The target is the RTX toxin-activating lysine-acyltransferase of Glaesserella parasuis.

Target sequence: MLIDNIEIICPAVYPKDAYSSAEVFGSMIWLWSKFDYYSEAALGEASELILATITSKNFALFCQAGQPVGYVNWAWLDKDQAEKCKLKQLSYRQLIDCQEKGEDKQLWILSWFCLSEKSNHFTMYRLLNKVIFKGIKVHFSYHKSAEGSLSRFYTKQC

Starting minibinder: MDYDKLSKEEKRQLFLFIALFLGRNDDDDDDDDDENARQVRYAIRIYELDEDVDDYDMDVVLDDDGKSKLTVTRR

Modelled complex:
């Protein structure tokens, strides 16, 4: 799908759109290489996590002029899984496997990437709000260990 | 995600993600006296001026109407 000169690859929103899983894999591995937090992963580990993400179909990849500009992926967690996620009791790999949407489940963003340019940030985040997560309550967290493992939890009604 | 493992640039990107995606409402207007719109502009300026985002606290809560309320405070 093309919106605001951004190509969107998102099977959850556009299930009839064709895409190359190999191209998505290449785009995601390349994006990982641009961020220090992700670039330290062993190739085998990164490949496993990215392939699991693609298989889950819980991702949105954004491209401009044939080049990746960012992506997000998410999990669908029931109440018990969401509490474990908040407590860091589920691995990233286990979270990817929580892939089935449901009425009693919460959407939790697992990773996000957005390269460079401020205009791309505005466009990507607007598309997340209005297209990808439209009508969905979204959850996100990070864990700050410098202050005794203080955690931050965010909720957004899109 | 482990905040302590993020580089300075990744922390700046997270700061902007929270402001633009989690904190901003679709009906925010830069010309309005809306407090949330002012907080979003403040966060964007912190990012644009390349300030140390660790000097700031950012919080987002939902109000009774389900709208985001962004608060940016200097430590």
């Amino acid at each position: 799908m093309l919106i605001d000169n951004i190509e969107i690859i998102c099977p959850a929103v556009y299930p009839k759109d064709a895409y190359s899983s190999a191209e998505v894999f290449g785009s995601m591995i390349w994006l990982w290489s641009k961020f220090d937090y992700y670039s330290e992963a062993a190739l085998g580990e990164a490949s496993e996590l990215i392939l699991a993400t693609i298989t889950s179909k819980n991702f949105a990849l954004f491209c401009q002029a044939g080049q990746p500009v960012g992506y997000v992926n998410w999990a669908w967690l029931d109440k018990d899984q969401a509490e474990k996620c908040k407590l860091k009791q589920l691995s990233y790999r286990q979270l990817i496997d929580c892939q089935e949407k449901g009425e009693d489940k919460q959407l939790w963003i697992l990773s996000w990437f957005c390269l460079s340019e401020k205009s791309n940030h505005f466009t990507m985040y607007r598309l997340l709000n209005k297209v990808i997560f439209k009508g969905i309550k979204v959850h996100f967290s990070y864990h700050k260990s410098a202050e005794g493992s203080l955690s931050r939890f965010y909720t957004k009604q899109c | 995600m482990d905040y302590d493992k993020l580089s300075k640039e990744e922390k700046r990107q997270l700061f902007l993600f929270i402001a633009l995606f989690l904190g901003r409402n679709d009906d925010d207007d830069d010309d309005d006296d809306d407090e949330n719109a002012r907080q979003v502009r403040y966060a964007i300026r912190i990012y644009e001026l390349d300030e140390d985002v660790d000097d700031y606290d950012m919080d987002v809560v939902l109000d009774d109407d389900g709208k985001s309320k962004l608060t940016v405070t200097r430590r």

All structures and outcomes here are computed predictions, and none has been tested experimentally.

## Step 1: L16F+F17L+R24K

In the binder's first helix, L16 touches target H121, and F17 lies against the target aromatics W112, Y125 and F140. In the following loop, R24 hydrogen-bonds through its backbone to target K156. In the L16F+F17L+R24K variant, predicted recognition of the target is far poorer than in the starting design, which remains the incumbent.

No reliable placement emerges for the binder. Losing the F17 ring is a plausible cause, but the three replacements cannot be separated.

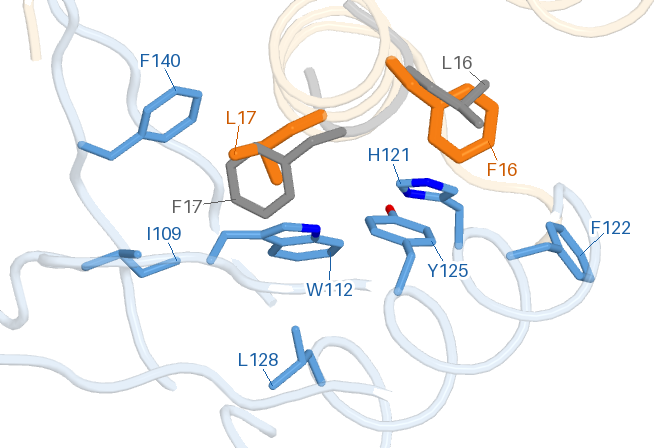
F17L and L16F near target W112, H121, Y125 and F140, with old side chains gray, new ones orange and target residues blue. Only one of the repeated predictions is pictured each time, with dashes for its possible hydrogen bonds; the discussion ignores those that don't recur across predictions.

## Step 2: D2K+F21W

D2, in the binder's N-terminal loop, forms a salt bridge with target K88. F21, in the first helix, nestles among target I109, Y125, L128, N129, F133, V138 and C158. With D2K+F21W, the modelled complex seems more loosely bound, and the incumbent stays.

K2 trades the salt bridge for a backbone hydrogen bond to target Y37. W21 hydrogen-bonds to target N129 and K156 but leaves C158. Either the reversed charge or the bulkier ring could be responsible.

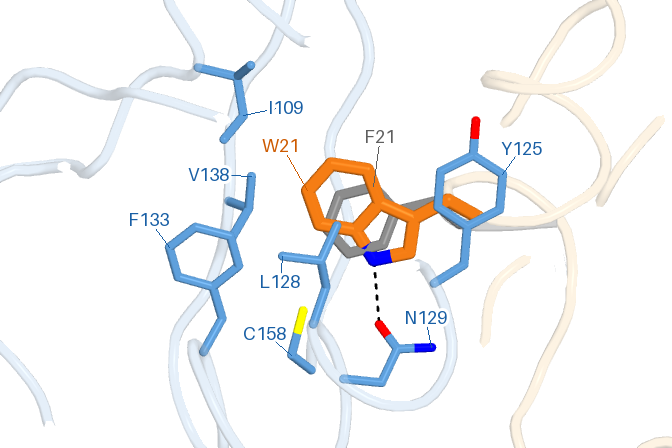
F21W among target I109, Y125, L128, N129, F133 and V138.

## Step 3: F17N+F21V

Binder F17 and F21 cover neighboring hydrophobic patches that share target Y125. F17N+F21V is predicted to weaken binding greatly and is discarded.

The binder's position becomes uncertain. Polar asparagine and small valine probably cannot fill the space that two phenyl rings occupied.

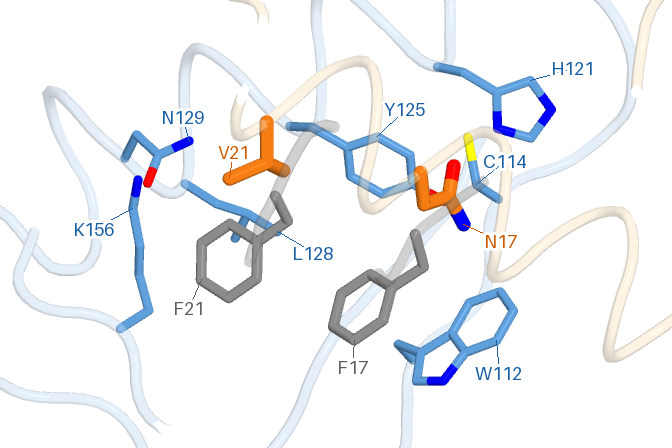
F21V and F17N, overlaid on the earlier design's pose, near target W112, Y125 and L128.

## Step 4: L6Y+R75M

Binder loop residue L6 rests against target Y37, while the terminal R75 sits near the like charges of target K144 and R152. In the L6Y+R75M variant, the binder's predicted hold is essentially unchanged, so the incumbent stays.

Y6 keeps the Y37 contact, M75 finds no steady partner, and binder D26 gains a salt bridge to target K130. The repulsion at the tail apparently costs little.

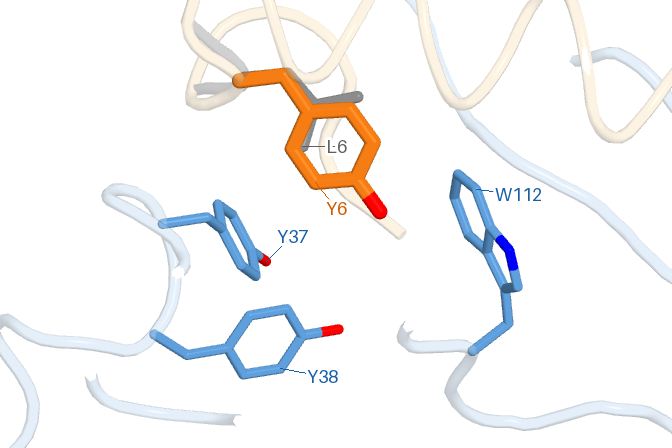
L6Y beside target Y37, Y38 and W112.

## Step 5: F17K

This step changes only binder F17, the ring lying against target W112, Y125 and F140. In the F17K variant, predicted recognition is poorer than in the incumbent, so phenylalanine stays.

Lysine still reaches W112 and Y125 and hydrogen-bonds to the W112 backbone, but it loses F140. A flexible, charged chain seems an incomplete substitute for a flat ring among aromatics.

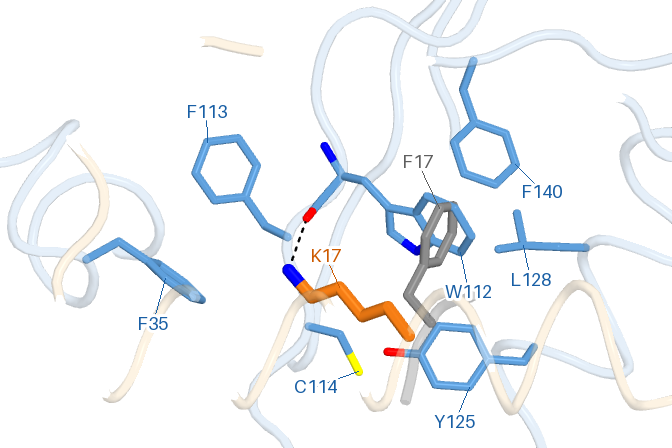
F17K with target W112, Y125 and F140.

## Step 6: E10Q+L62D

E10, in the binder's first helix, contacts target F35, D36 and Y37, hydrogen-bonding to the backbone of the last two. L62, on the first strand, touches target T155. With E10Q+L62D, the modelled complex seems about as tightly bound, and neither replacement is kept.

Q10 lies against target F35 and Y38, and D62 hydrogen-bonds to T155. New polar contacts from binder Q13, D26 and Y47 may offset the lost backbone bonds.

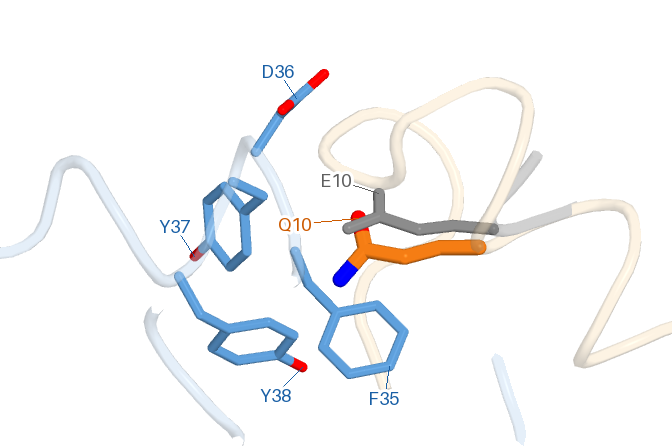
E10Q beside target F35, D36, Y37 and Y38.

## Step 7: Y3W

Y3, in the binder's N-terminal loop, lies against target Y142 and K144 and shares a backbone hydrogen bond with H143. Y3W is predicted to weaken binding sharply and is dropped.

The resulting arrangement is too uncertain to read contacts from. Tryptophan is also aromatic, so tyrosine's particular shape or its hydroxyl may matter here.

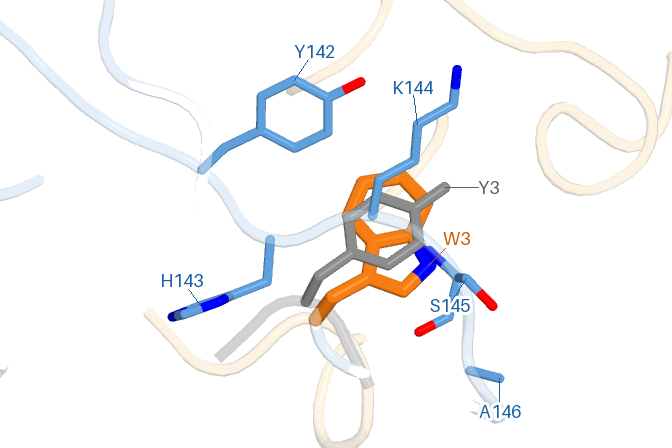
Y3W near target Y142, H143 and K144.

## Step 8: E10N+F17L

Binder E10 bonds to the target backbone at D36 and Y37, and F17 occupies the aromatic patch around target W112. In the E10N+F17L variant, the binder's computed hold is far weaker, and the incumbent stands.

No well-defined complex emerges. F17L also appeared in step 1, which makes it a suspect, although the shorter side chain at position 10 may contribute.

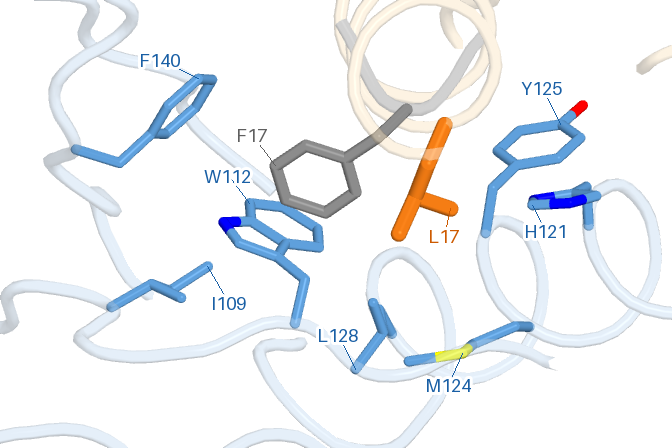
F17L near target W112, Y125 and F140.

## Step 9: L6E+I18L

Binder L6 touches target Y37, and I18, in the first helix, touches target Y154. In the L6E+I18L variant, predicted recognition is poorer, so both are set aside.

L18 adds contacts with target F140 and Y142, but E6 leaves Y37 and only grazes H143. Binder M1 loses F140 and Y142, and Y3 loses its backbone bond to H143. Unsettling the N-terminal loop seems to outweigh the helix's gains.

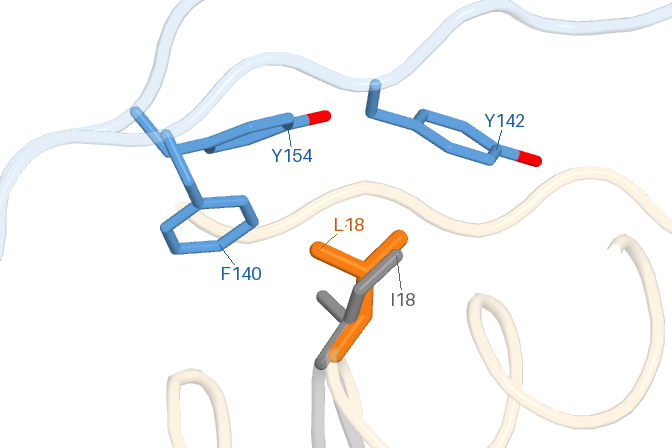
I18L with target F140, Y142 and Y154.

## Step 10: Q13R

Q13, in the binder's first helix, leans on target W112. Q13R is predicted to improve binding, and this variant becomes the incumbent.

Arginine contacts target F35 and H121 and hydrogen-bonds to S116, whose backbone also gains a bond from binder Y47. Engaging the region around H121 and S116 probably helps.

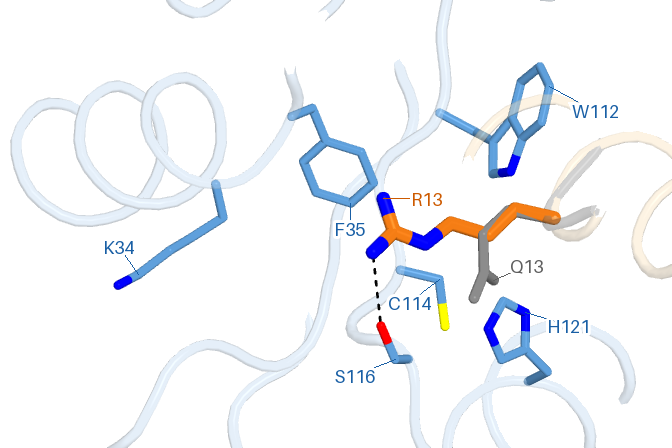
Q13R among target F35, W112, S116 and H121.

## Step 11: L62E+G66P

Binder L62 rests on target T155, and G66, on the second strand, just brushes target Q157. In the L62E+G66P variant, the binder's predicted hold is much weaker, so the Q13R design stays.

The binder cannot be placed with confidence. An acid at position 62 was tolerated in step 6, so suspicion falls on proline, which restricts the backbone and lacks the amide hydrogen used in strand pairing.

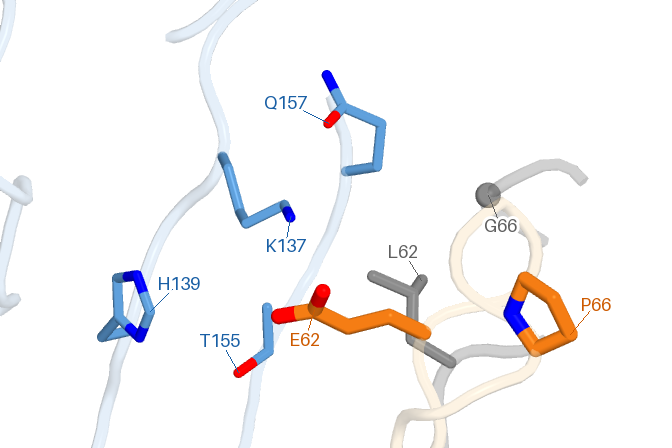
L62E and G66P, overlaid on the earlier design's pose, near target T155 and Q157.

## Step 12: R13N+I44V

Binder R13 contacts target F35, H121 and S116, while I44, in the second helix, touches target F122. In the R13N+I44V variant, predicted recognition improves over the incumbent, and both replacements are carried forward.

N13 keeps only H121, and V44 still meets F122. These contacts do not explain the gain, but they suggest that arginine's charge and reach are dispensable.

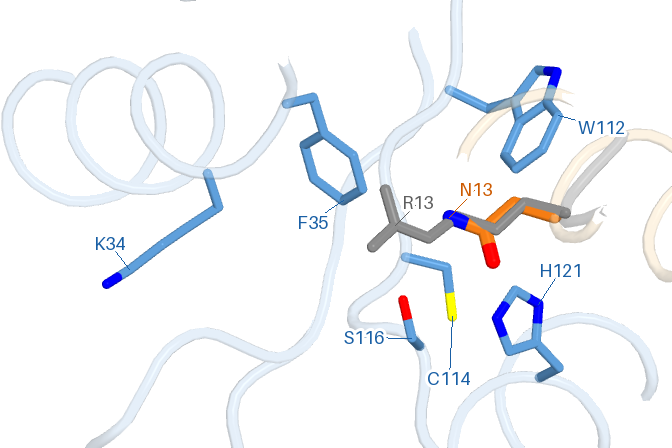
R13N near target F35, S116 and H121.

## Step 13: L22F+E48D+M58L

Binder L22, in the first helix, touches target Y154, which M58 on the first strand only skims. E48, in the second helix, forms a salt bridge with target K118. With L22F+E48D+M58L, the modelled complex seems more tightly bound, and all three join the incumbent.

F22 spreads across target F140, Y154, T155 and K156. D48 keeps the salt bridge, and L58 makes a backbone hydrogen bond to Y154. The ring's wider coverage is an appealing explanation, though no variant isolates it.

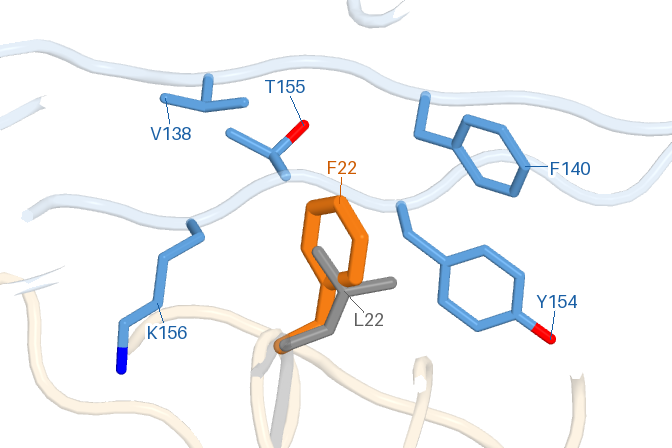
L22F against target F140, Y154, T155 and K156.

## Step 14: D2W+L6I+F17W

Binder D2 pairs with target K88 and bonds to Y37, L6 also touches Y37, and F17 meets target W112, Y125 and F140. D2W+L6I+F17W is predicted to weaken binding greatly and is rejected.

W2 touches target K88 and H143 without a salt bridge, I6 keeps Y37, and W17 exchanges Y125 for target I109. The lost charge pair and an oversized ring at position 17 are both plausible causes.

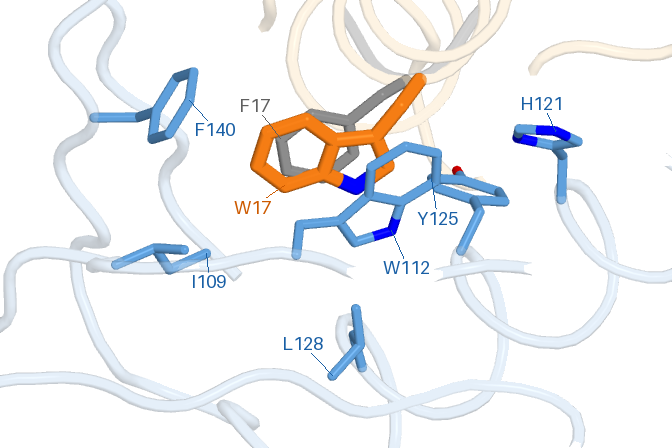
F17W among target I109, W112, Y125 and F140.

## Step 15: Y3Q+K5D+F17V

Binder Y3 lies along target Y142 to K144, its loop neighbor K5 touches target Y37, and F17 fills the aromatic patch. In the Y3Q+K5D+F17V variant, the binder's expected hold is far weaker, and the incumbent remains.

Q3 bonds to the target backbone at S141 and H143 but loses K144, while D5 keeps Y37. V17 reaches only target W112. Polar contacts probably cannot make up for two missing rings.

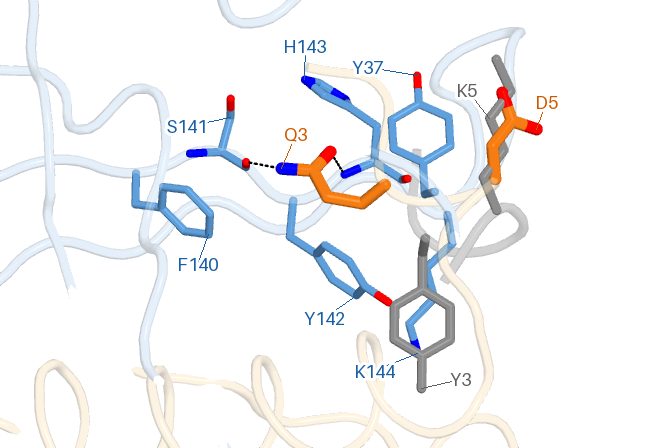
Y3Q and K5D near target Y37, S141, Y142 and H143.

## Step 16: K5R

K5, in the binder's N-terminal loop, rests against target Y37. In the K5R variant, predicted recognition is about equal to that of the incumbent, which keeps its lysine.

Arginine preserves the charge and the contact and adds a hydrogen bond to the Y37 backbone. Competition from water may leave that bond worth little.

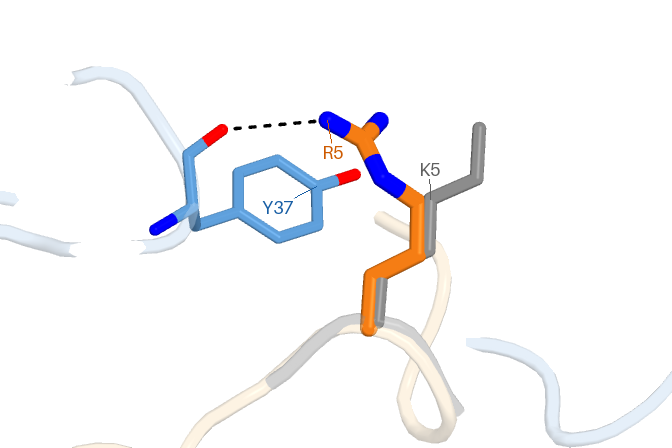
K5R beside target Y37.

## Step 17: E10R+V60E

Binder E10 bonds to the backbone of target D36 and Y37, despite sharing D36's negative charge. V60, on the first strand, touches target Y154. With E10R+V60E, the modelled complex seems far more loosely bound, and neither is kept.

R10 shifts toward target Y38, W112 and F113, while binder D2 and L6 lose their Y37 contacts. E60 keeps Y154 and bonds to the target's T155 backbone. The disturbed loop, or a charge placed against Y154, could explain the loss.

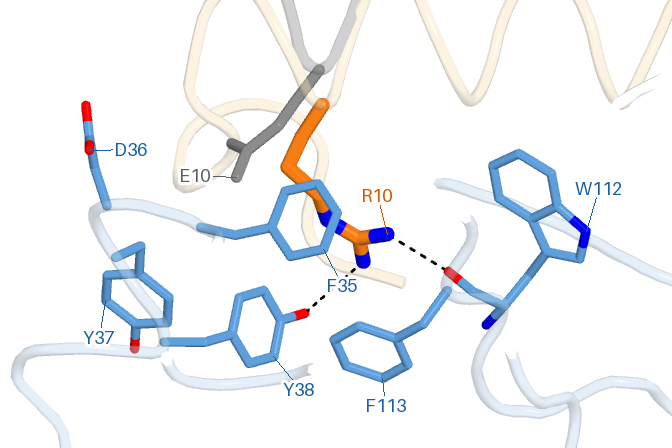
E10R among target D36, Y37, Y38, W112 and F113.

## Step 18: Y3R+L6F+F17L

Binder Y3 holds target Y142 to K144, L6 touches target Y37, and F17 sits among the target aromatics. Y3R+L6F+F17L is predicted to weaken binding severely, leaving the incumbent in place.

R3 retains only Y142, and binder M1 loses target W112 and Y142. F6 and L17 keep their predecessors' partners. A loosened N-terminus may be the cause, though leucine may also fit the same neighbors less snugly than phenylalanine.

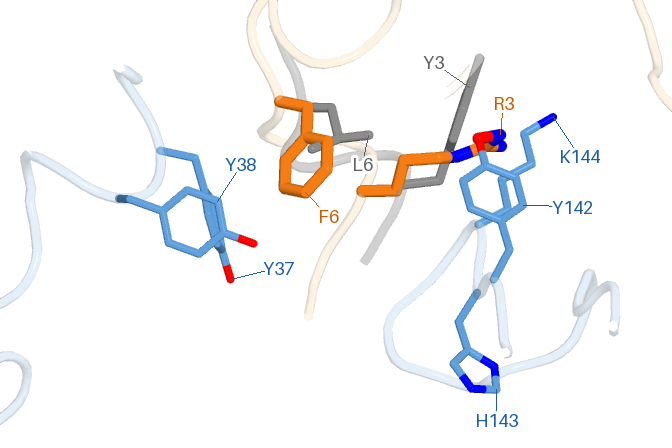
Y3R and L6F near target Y37, Y142, H143 and K144.

## What the predictions favor

The best design comes from step 13. It carries Q13N+L22F+I44V+E48D+M58L and is predicted to bind far better than the start, with a confidently modelled interface.

Final sequence: MDYDKLSKEEKRNLFLFIALFFGRNDDDDDDDDDENARQVRYAVRIYDLDEDVDDYDLDVVLDDDGKSKLTVTRR

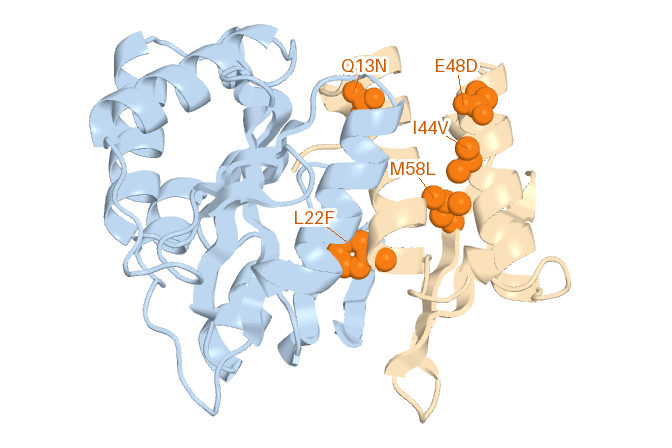
The final complex, with the target pale blue, the binder pale orange and side chains that differ from the start as orange spheres.

The predictions favor a hydrophobic helix face, built from binder L14, F17, I18, L20, F21 and F22, laid across target W112, Y125, F140 and Y154. Phenylalanine is preferred at 17, where every variant carrying a replacement fares worse. It also looks suitable at 21 and 22, although that evidence comes from combined replacements.

Around this core, they favor tyrosine at binder position 3, paired backbone to backbone with target H143, and acids at 2 and 48 facing target K88 and K118. Position 10 accepts glutamate or glutamine, and position 13 does well with a polar side chain that reaches target H121.

They disfavor shrinking or enlarging the rings at binder positions 17 and 21, replacing Y3, or pulling the N-terminal loop away from target Y142 and H143. Arginine at 10, glutamate at 60 and proline in the second strand also look risky, though each appears only alongside another replacement.